Designing an antibody Fv against a Fusobacteriota anti-sigma factor antagonist

The target is an anti-sigma factor antagonist from Fusobacteriota: MLEKEIVNNRVIVSIDMDFTIQEARELKREMKIWEAEDIINVVLDMSRVKYIDSSAIGVLVTLLKYTKKQNGSLKLYSVGDDVMRILKLVNLVSFFDITDKLE

The starting Fv, with VH and VL each numbered sequentially, is: VH: EVQLVESGGGLIQPGGSLRLSCAASGLTLSYYYMHWVRQAPGKGLEWVSVLGRFGNTYYADSVKGRFTISRNNSKNTLYLQMNSLRAEDTAIYYCAREGRFSFDSWGQGTLVTVSS VL: DIQMTQSPSSVSASVGDRVTITCRASQGINSYLAWYQQKPGKAPQLLIYAADDLQSGVPPRFSGSGSGTDFTLTITSLQPEDFASYYCQQSRSRSSSTFGGGTKVEIK

Here is the predicted structure of the unmutated complex.
């Protein structure tokens, strides 16, 4: 179950466990709600994510496209070494705003 | 850079109350899971409480019902209200920011002494 | 409630020695384990997160291993600045956390 907080067109979503197909499905459901509510700025708190799979990568790309289309932002907060290696392997690091600050 | 500065510690009699503050700079407190951790003199670390970015609060059993964690977003300050203090609450109290699987920023602590 | 049993409680060692510290969780915590170093009069400092990932700026002589219930911190060549207390911490849930009892590494 994803925890989220919405403040001023910004949502912070906490991903608690491994980021796999279940979490990806929940994020896709949330995007439909966000589109209807004009939420254009998304922060994924990845501080408790050690593993991601292809479903997670797919939804990250979908989120990036969504926020870009809305002239908003996507931030990946607190990405650990294991996840960073996977993003590097698939050549996606430069496309994401990866940060250790939630400002 | 991130700085966390605790204050409000002191000497208090059993049954008394104190409010600790943790002033933050270099981060917006409401975006983070924030914790209190204490350390009795010469002893190990003991987790006390957490305030989540979504407002949910959790407490160690040893302080539940007596301690309340909160924050003031406009002052960017975390609080620990401590009531019904006991001698075993004597400790240095640290505030800490939750990072990856861990607490990656700590204050320097404030001493609370509960003594007759 | 998840209990963390840390051992040994203290170790006497010389510069250059290999030091091994262990933590055992009372139930599975996957890789939700951190290691901290604490010097006298100072706040703890993060060494290892997620069981085996080195925090930025931590020397490579520190390493962590383990998953599930059994975890190890290893210092492969002890340096003078490594004489300190060390703590493990589980954070399996965001709603609670537990520290091990600590290990004091002292100069022989």
């Amino acid at each position: 179950m994803l925890e989220k907080e919405i403040v001023n067109n910004r949502v912070i979503v906490s991903i608690d466990m491994d980021f796999t197909i279940q979490e990806a499905r929940e994020l896709k459901r949330e995007m439909k709600i966000w589109e209807a509510e004009d939420i254009i700025n998304v922060v994924l708190d990845m501080s408790r994510v050690k593993y991601i799979d292809s479903s997670a990568i797919g939804v990250l790309v979908t989120l990036l496209k969504y926020t870009k289309k809305q002239n908003g932002s996507l931030k990946l907060y607190s990405v650990g070494d294991d996840v960073m290696r996977i993003l590097k392997l698939v050549n996606l690091v430069s496309f994401f705003d990866i940060t250790d600050k939630l400002e | 850079e991130v700085q966390l500065v605790e204050s409000g510690g002191g000497l208090i009699q059993p049954g008394g109350s104190l409010r600790l503050s943790c002033a933050a700079s270099g981060l917006t407190l409401s975006y983070y899971y924030m914790h209190w951790v204490r350390q009795a003199p010469g002893k190990g670390l003991e987790w006390v409480s957490v305030l989540g970015r979504f407002g949910n609060t959790y407490y160690a059993d040893s302080v539940k019902g007596r301690f309340t964690i909160s924050r003031n977003n406009s002052k960017n300050t975390l609080y620990l209200q401590m009531n019904s203090l006991r001698a075993e609450d004597t400790a240095i109290y640290y505030c800490a920011r939750e990072g990856r699987f861990s607490f990656d920023s700590w204050g320097q602590g404030t001493l609370v002494t509960v003594s007759s | 409630d998840i209990q963390m049993t840390q051992s040994p409680s203290s170790v006497s060692a010389s510069v250059g020695d290999r030091v091994t510290i262990t933590c055992r969780a009372s139930q599975g915590i996957n890789s939700y384990l951190a290691w901290y170093q604490q010097k006298p009069g100072k706040a703890p400092q993060l060494l290892i997160y997620a069981a085996d990932d080195l925090q930025s700026g931590v020397p490579p002589r520190f390493s962590g291993s383990g998953s599930g219930t059994d975890f190890t911190l290893t210092i492969t060549s002890l340096q003078p600045e490594d004489f300190a207390s060390y703590y493990c911490q589980q954070s399996r849930s965001r709603s609670s956390s537990t520290f091990g009892g600590g290990t004091k590494v002292e100069i022989k």

Every structure and every shift in binding described here is a computed prediction, not a measurement.

VH R53 forms a salt bridge with target D45, hydrogen bonds to S14 and rests against I12, while VL Y32 lies against target M17 and R48. Does a variant with VH R53->H and VL Y32->R bind more tightly than the starting design? No, predicted binding is far weaker, and the start remains the current lead. No reliable bound structure emerges, though an arginine beside target R48 could plausibly be repelled.

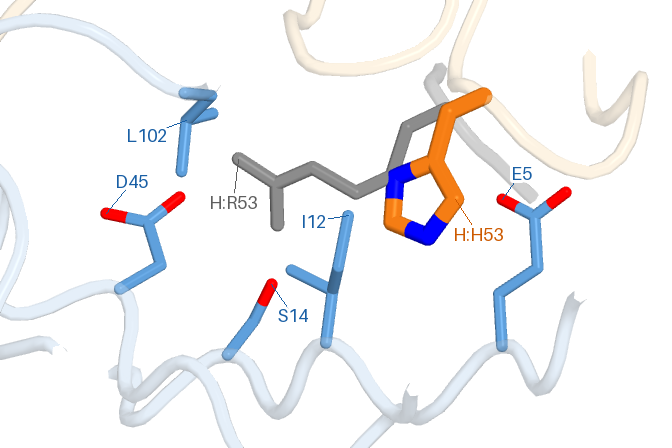
VH R53->H is overlaid on the earlier pose near target I12, S14 and D45, with the old side chain gray, the new one orange and target residues blue. The close-ups each come from a single predicted structure, whose polar contacts are dashed; the text follows the consensus of the predictions, so the two can differ.

VH R100 pairs with target D100 and touches S47 and S78, and VL R92 hydrogen bonds through its backbone to target R48. Would VH R100->Y with VL R92->W give us a better binder? No, a much worse one is predicted. Its placement is uncertain, so we can only guess that the bulky rings fit poorly here.

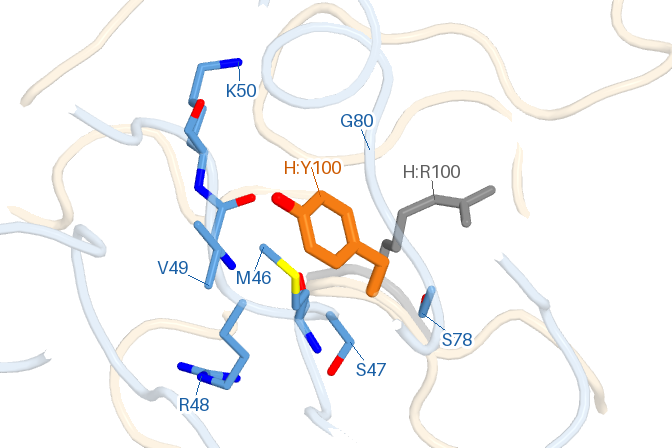
VH R100->Y is overlaid on the earlier pose near target S47, R48 and S78.

VH Y32 sits against target Y77 and L102 and hydrogen bonds to the L102 backbone, while VL S31 touches target K50. Is VH Y32->F with VL S31->T an improvement or a regression? A predicted regression, with no dependable pose to inspect. Phenylalanine lacks tyrosine's hydroxyl and threonine adds a methyl group, and either difference might matter.

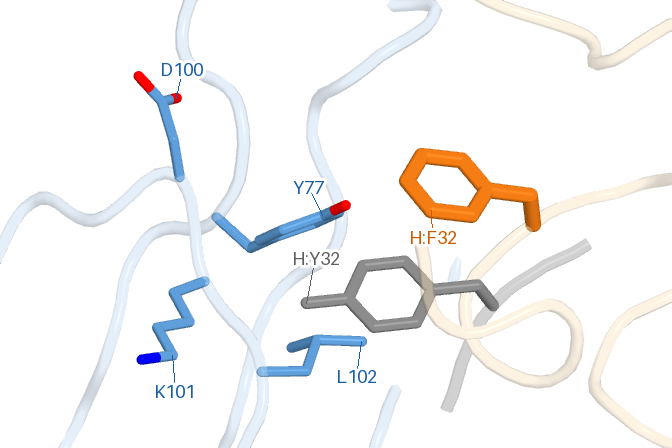
VH Y32->F is shown with target Y77 and L102.

VH Y31 covers the hydrophobic target residues I12 and L102, and the backbone of VL A50 hydrogen bonds to target K50. Do VH Y31->G and VL A50->V make a weaker or stronger partner? Weaker, the prediction suggests. The new contacts are unresolved, but glycine has no side chain and probably gives up the ring's packing.

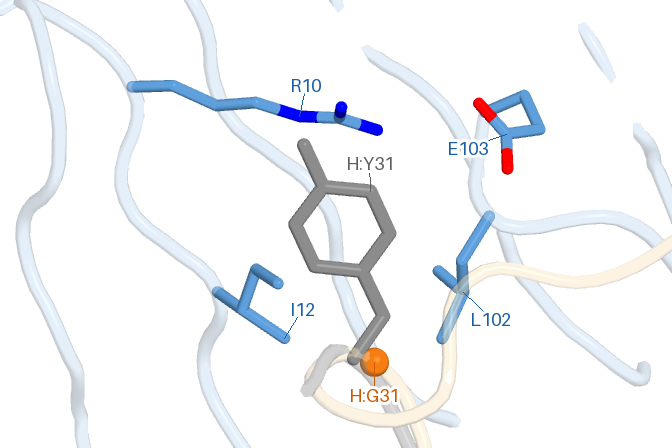
VH Y31->G is overlaid on the earlier pose near target I12 and L102.

VH F54 lies along target E3, K4 and E5. VL R94 makes a salt bridge with target D45 and leans on R48 despite their shared positive charge. Do VH F54->I and VL R94->F make the binder stick better? No, modelled binding is far worse, and no clear pose is found. Removing a charge partner of target D45 may contribute.

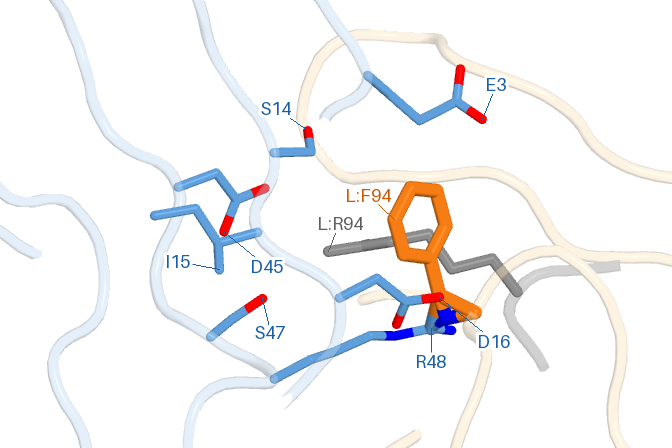
VL R94->F is shown with target D45, S47 and R48.

VH Y31 rests on target I12 and L102, while VH N56 only grazes target E3. Does a variant with VH Y31->W and VH N56->K bind more tightly than the current lead? Yes, it is predicted to, and both changes carry forward.

The tryptophan keeps the tyrosine's partners and also reaches target R10, whereas the lysine finds no lasting contact. Nearby, VH F54 trades target E3 for V7, and VH Y33 loses its hydrogen bond to E3. The larger ring probably buries more surface, although neither change is tested alone.

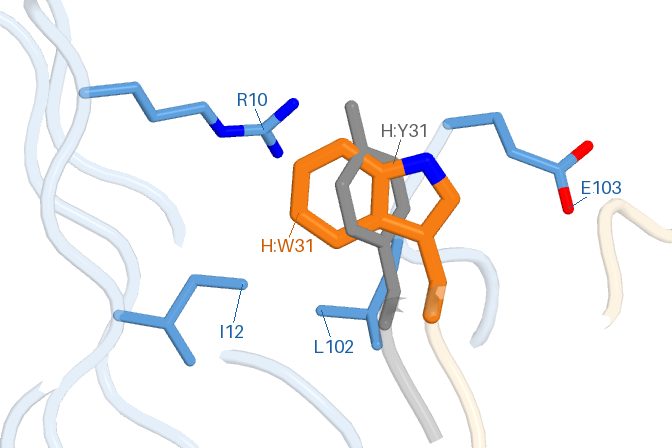
VH Y31->W is shown with target R10, I12 and L102.

VH K56 has no steady partner, while VL R94 pairs with target D45, hydrogen bonds to S47 and touches R48. Would VH K56->R with VL R94->E give us a better binder? No, the prediction is for a far worse one, without a trustworthy structure. Glutamate might suit target R48, but it would also face the negative D45, a likely source of repulsion.

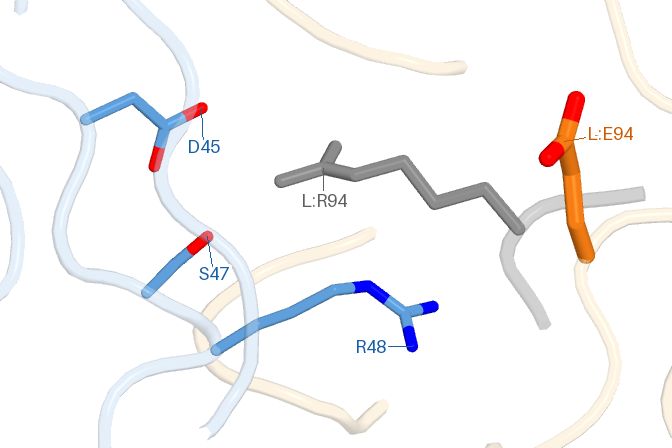
VL R94->E is overlaid on the earlier pose near target D45, S47 and R48.

Target K50 is held by the backbone of VL A50 and by a salt bridge from VL D53, which also sits near the like-charged target D82. Is VL A50->S with VL D53->V an improvement or a regression? A computed regression. The geometry is unclear, but losing the salt bridge may cost more than easing the repulsion gains.

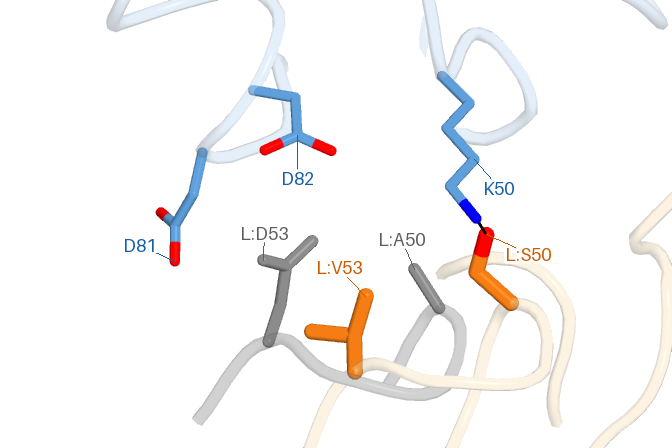
VL A50->S and VL D53->V are shown with target K50, D81 and D82.

VH E98 forms a salt bridge with target R48, as VL D53 does with target K50. Do VH E98->W and VL D53->N make a weaker or stronger partner? Much weaker, by prediction, with no settled binding mode. Both changes remove negative charge from beside a basic stretch of the target, and the tryptophan may also crowd it.

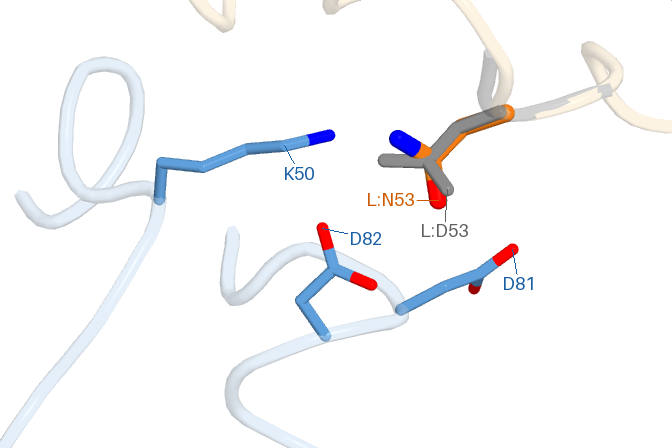
VL D53->N is overlaid on the earlier pose near target K50, D81 and D82.

In CDR-H3, VH R100 pairs with target D100 and touches S47 and S78. VH F101 lies along target S47 through K50, bonding backbone to backbone with S47. Do VH R100->H and VH F101->I make the binder stick better? Yes, predicted binding improves, and this variant becomes the current lead.

The histidine gives up the salt bridge but hydrogen bonds to target S78 and to the backbones of V49 and S78, nestling against S47 and G80. The isoleucine keeps the backbone bond and the contact with target R48, and VH Y33 regains its bond to target E3. Compact side chains may fit these loops more closely, though the credit belongs to the pair.

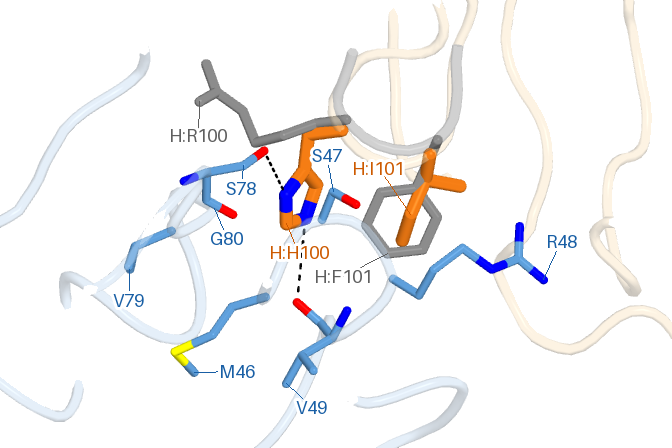
VH R100->H and VH F101->I are shown with target S47, R48, V49, S78 and G80.

In CDR-H2, VH R53 still engages target I12, S14 and D45, and VH F54 lies along target E3 through E5. Does a variant with VH R53->S and VH F54->I bind more tightly? No, modelled binding is weaker. The serine touches target L102, the isoleucine meets E5 and V7, and VH Y32 loses its contact with target Y77 and its bond to L102. The smaller side chains may bury too little to repay what is lost.

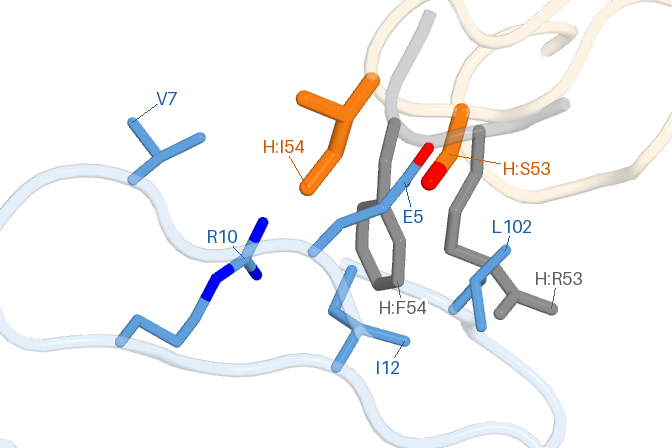
VH R53->S and VH F54->I are shown near target E5, V7 and L102, with the old binder overlaid on the new pose.

VH Y33 hydrogen bonds to target E3, and VL S31 touches target K50. Would VH Y33->F with VL S31->N give us a better binder? No, a worse one is expected. The asparagine still touches target K50, but the phenylalanine makes no stable contact, and VH F54 shifts from target E3 toward V7 and I12. The missing hydroxyl is a plausible cause, though an earlier lead managed without that bond.

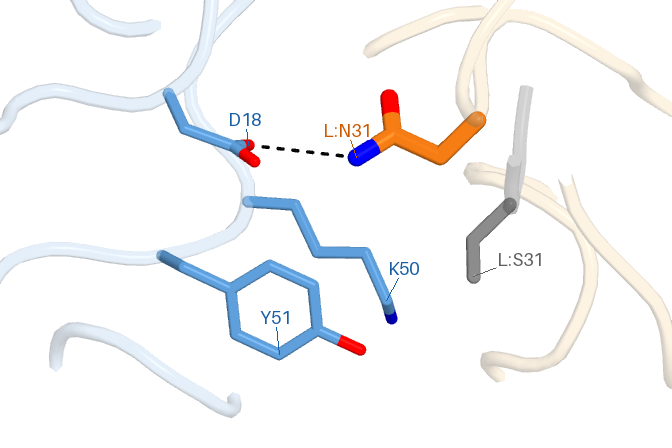
VL S31->N is shown with target D18, K50 and Y51.

VH F54 rests on target E3 through E5, while VH I101 touches target R48 and bonds to the S47 backbone. Is VH F54->Y with VH I101->Y an improvement or a regression? A large predicted regression. There is no reliable pose to explain it, and both positions have held phenylalanine, so a ring alone is unlikely to be the problem.

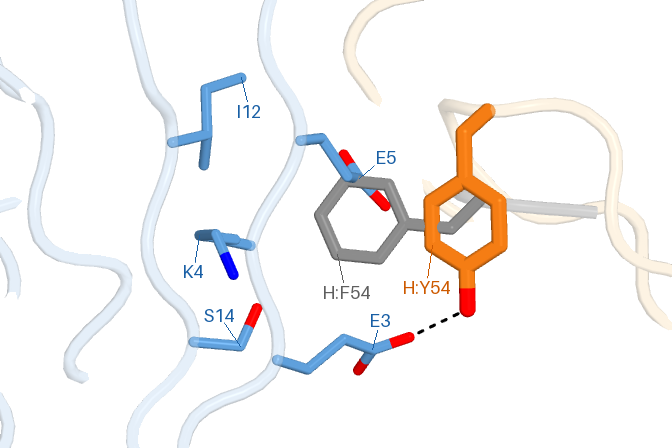
VH F54->Y is shown with target E3, K4, E5 and I12.

VH E98 now only brushes target R48 and Y77, while VL Y32 lies against target R48 and hydrogen bonds to its backbone. Do VH E98->K and VL Y32->L make a weaker or stronger partner? Far weaker, according to the prediction. The contacts cannot be read with confidence, but lysine may repel target R48, and leucine offers neither tyrosine's flat ring nor its hydroxyl.

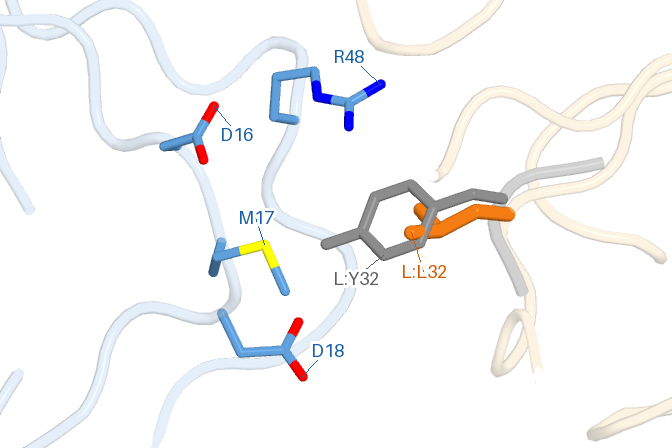
VL Y32->L is overlaid on the earlier pose near target M17 and R48.

VH G52 makes no consistent contact, while VH R53 has its salt bridge to target D45, its hydrogen bond to S14 and its packing against I12. Do VH G52->S and VH R53->L make the binder stick better? Yes, computed binding improves, and both changes join the current lead.

The serine just grazes target E3, and the leucine settles on L102. VH W31 leaves target R10, meets K101 and gains a backbone hydrogen bond to Y77, while VH F54 picks up target I12. VH Y32 loses its contact with target Y77 and its bond to L102. Hydrophobic packing and the rearranged neighbours seem to outweigh the lost salt bridge, though the roles of the two changes cannot be separated.

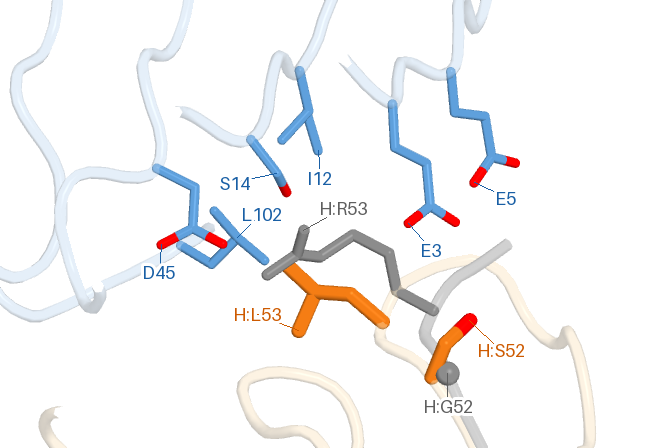
VH G52->S and VH R53->L are shown with target E3, I12, D45 and L102.

VL Y32 lies against target M17 and R48 and hydrogen bonds to the M17 backbone, and the backbone of VL R92 bonds to target R48. Does a variant with VL Y32->W and VL R92->S bind more tightly? No, predicted binding is far weaker, with no convincing pose. Every replacement of VL Y32 has accompanied a large loss, which suggests a specific fit for tyrosine, although each came with another change.

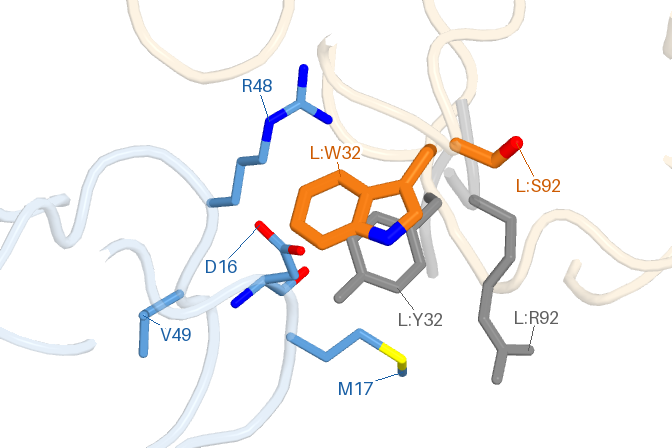
VL Y32->W and VL R92->S are shown with target M17 and R48.

VH W31 covers target K101 and L102 and bonds through its backbone to Y77. VH H100 touches target S47 and S78 and hydrogen bonds to the S47 backbone. Would VH W31->Y with VH H100->I give us a better binder? No, a much worse one is predicted.

The tyrosine keeps target Y77 and K101 but loses L102, and the isoleucine scarcely reaches S47. Contacts from VL N30 and the backbone bond from VL A50 also disappear, despite some gains in CDR-H2. The smaller ring and a side chain unable to hydrogen bond may both contribute.

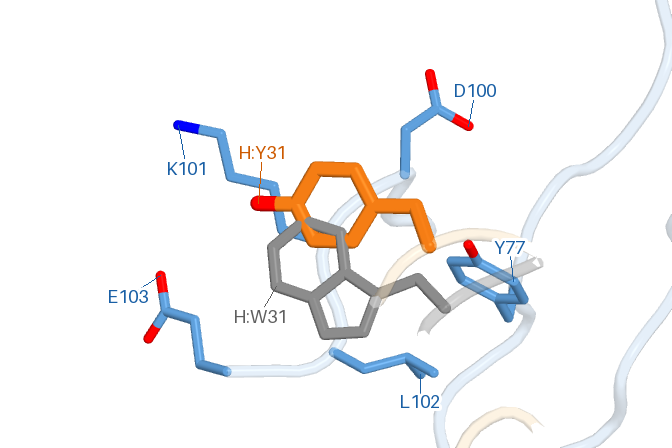
VH W31->Y is shown with target Y77, K101 and L102.

VL S31 touches target M17 and K50, while VL S93 only skims target R48. Is VL S31->G with VL S93->K an improvement or a regression? A predicted regression. The glycine loses target K50 and hardly meets M17, and the lysine stays at the fringe of R48. VL N30 also slips off target M17. This lost packing may outweigh a restored salt bridge from VH E98 to target R48 and a new hydrogen bond from VL R94 to target S14.

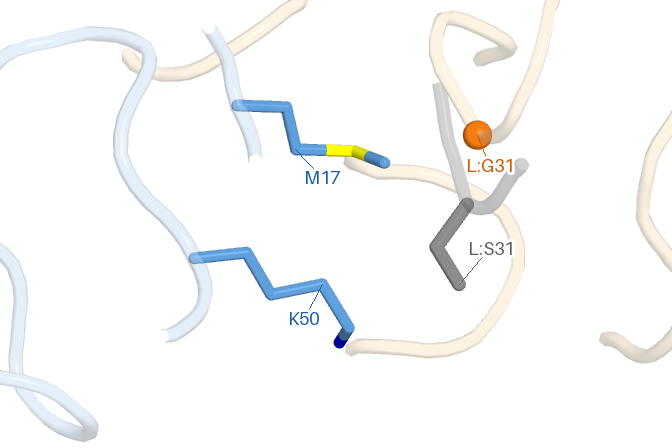
VL S31->G is shown with target M17 and K50.

The best design overall carries VH Y31->W, G52->S, R53->L, N56->K, R100->H and F101->I, with VL unchanged. It is predicted to bind far better than the start, and its interface is modelled with confidence.

Its sequence is: VH: EVQLVESGGGLIQPGGSLRLSCAASGLTLSWYYMHWVRQAPGKGLEWVSVLSLFGKTYYADSVKGRFTISRNNSKNTLYLQMNSLRAEDTAIYYCAREGHISFDSWGQGTLVTVSS VL: DIQMTQSPSSVSASVGDRVTITCRASQGINSYLAWYQQKPGKAPQLLIYAADDLQSGVPPRFSGSGSGTDFTLTITSLQPEDFASYYCQQSRSRSSSTFGGGTKVEIK

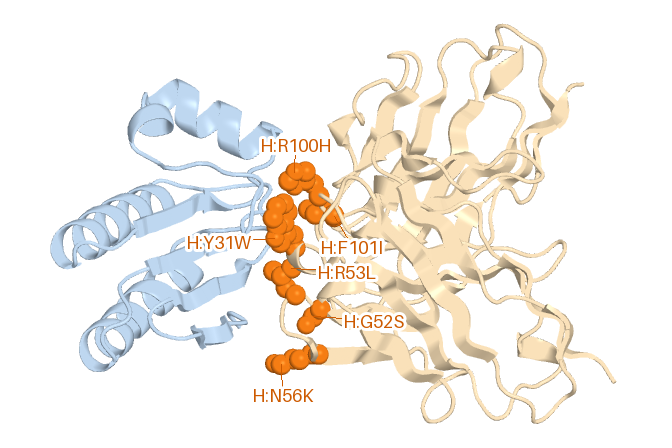
The whole final complex is shown with the target pale blue, the binder pale orange and the side chains that differ from the start as orange spheres.

On the VH side, the predictions favor hydrophobic cover for target L102 and I12, supplied by a large aromatic at VH 31, leucine at VH 53 and phenylalanine at VH 54. Target E3 takes a hydrogen bond from VH Y33 and, in the final model, a salt bridge from VH K56. Around target S47, R48 and S78, the favored pairing is a compact hydrogen-bonding histidine at VH 100 with an aliphatic isoleucine at VH 101.

On the VL side, they favor keeping the existing network. VL N30, S31 and Y32 surround target M17, the backbones of VL S91 and R92 hold target R48, the acidic VL D52 and D53 pair with target K50, and the basic VL R94 pairs with target D45.

Because the changes all came in pairs, advice about any single position is an inference. With that caution, the predictions argue against replacing VL Y32, removing or reversing the charges at VL R94, VL D53 and VH E98, putting tyrosine or isoleucine at VH 100, or trimming position 31 of either binder chain to glycine.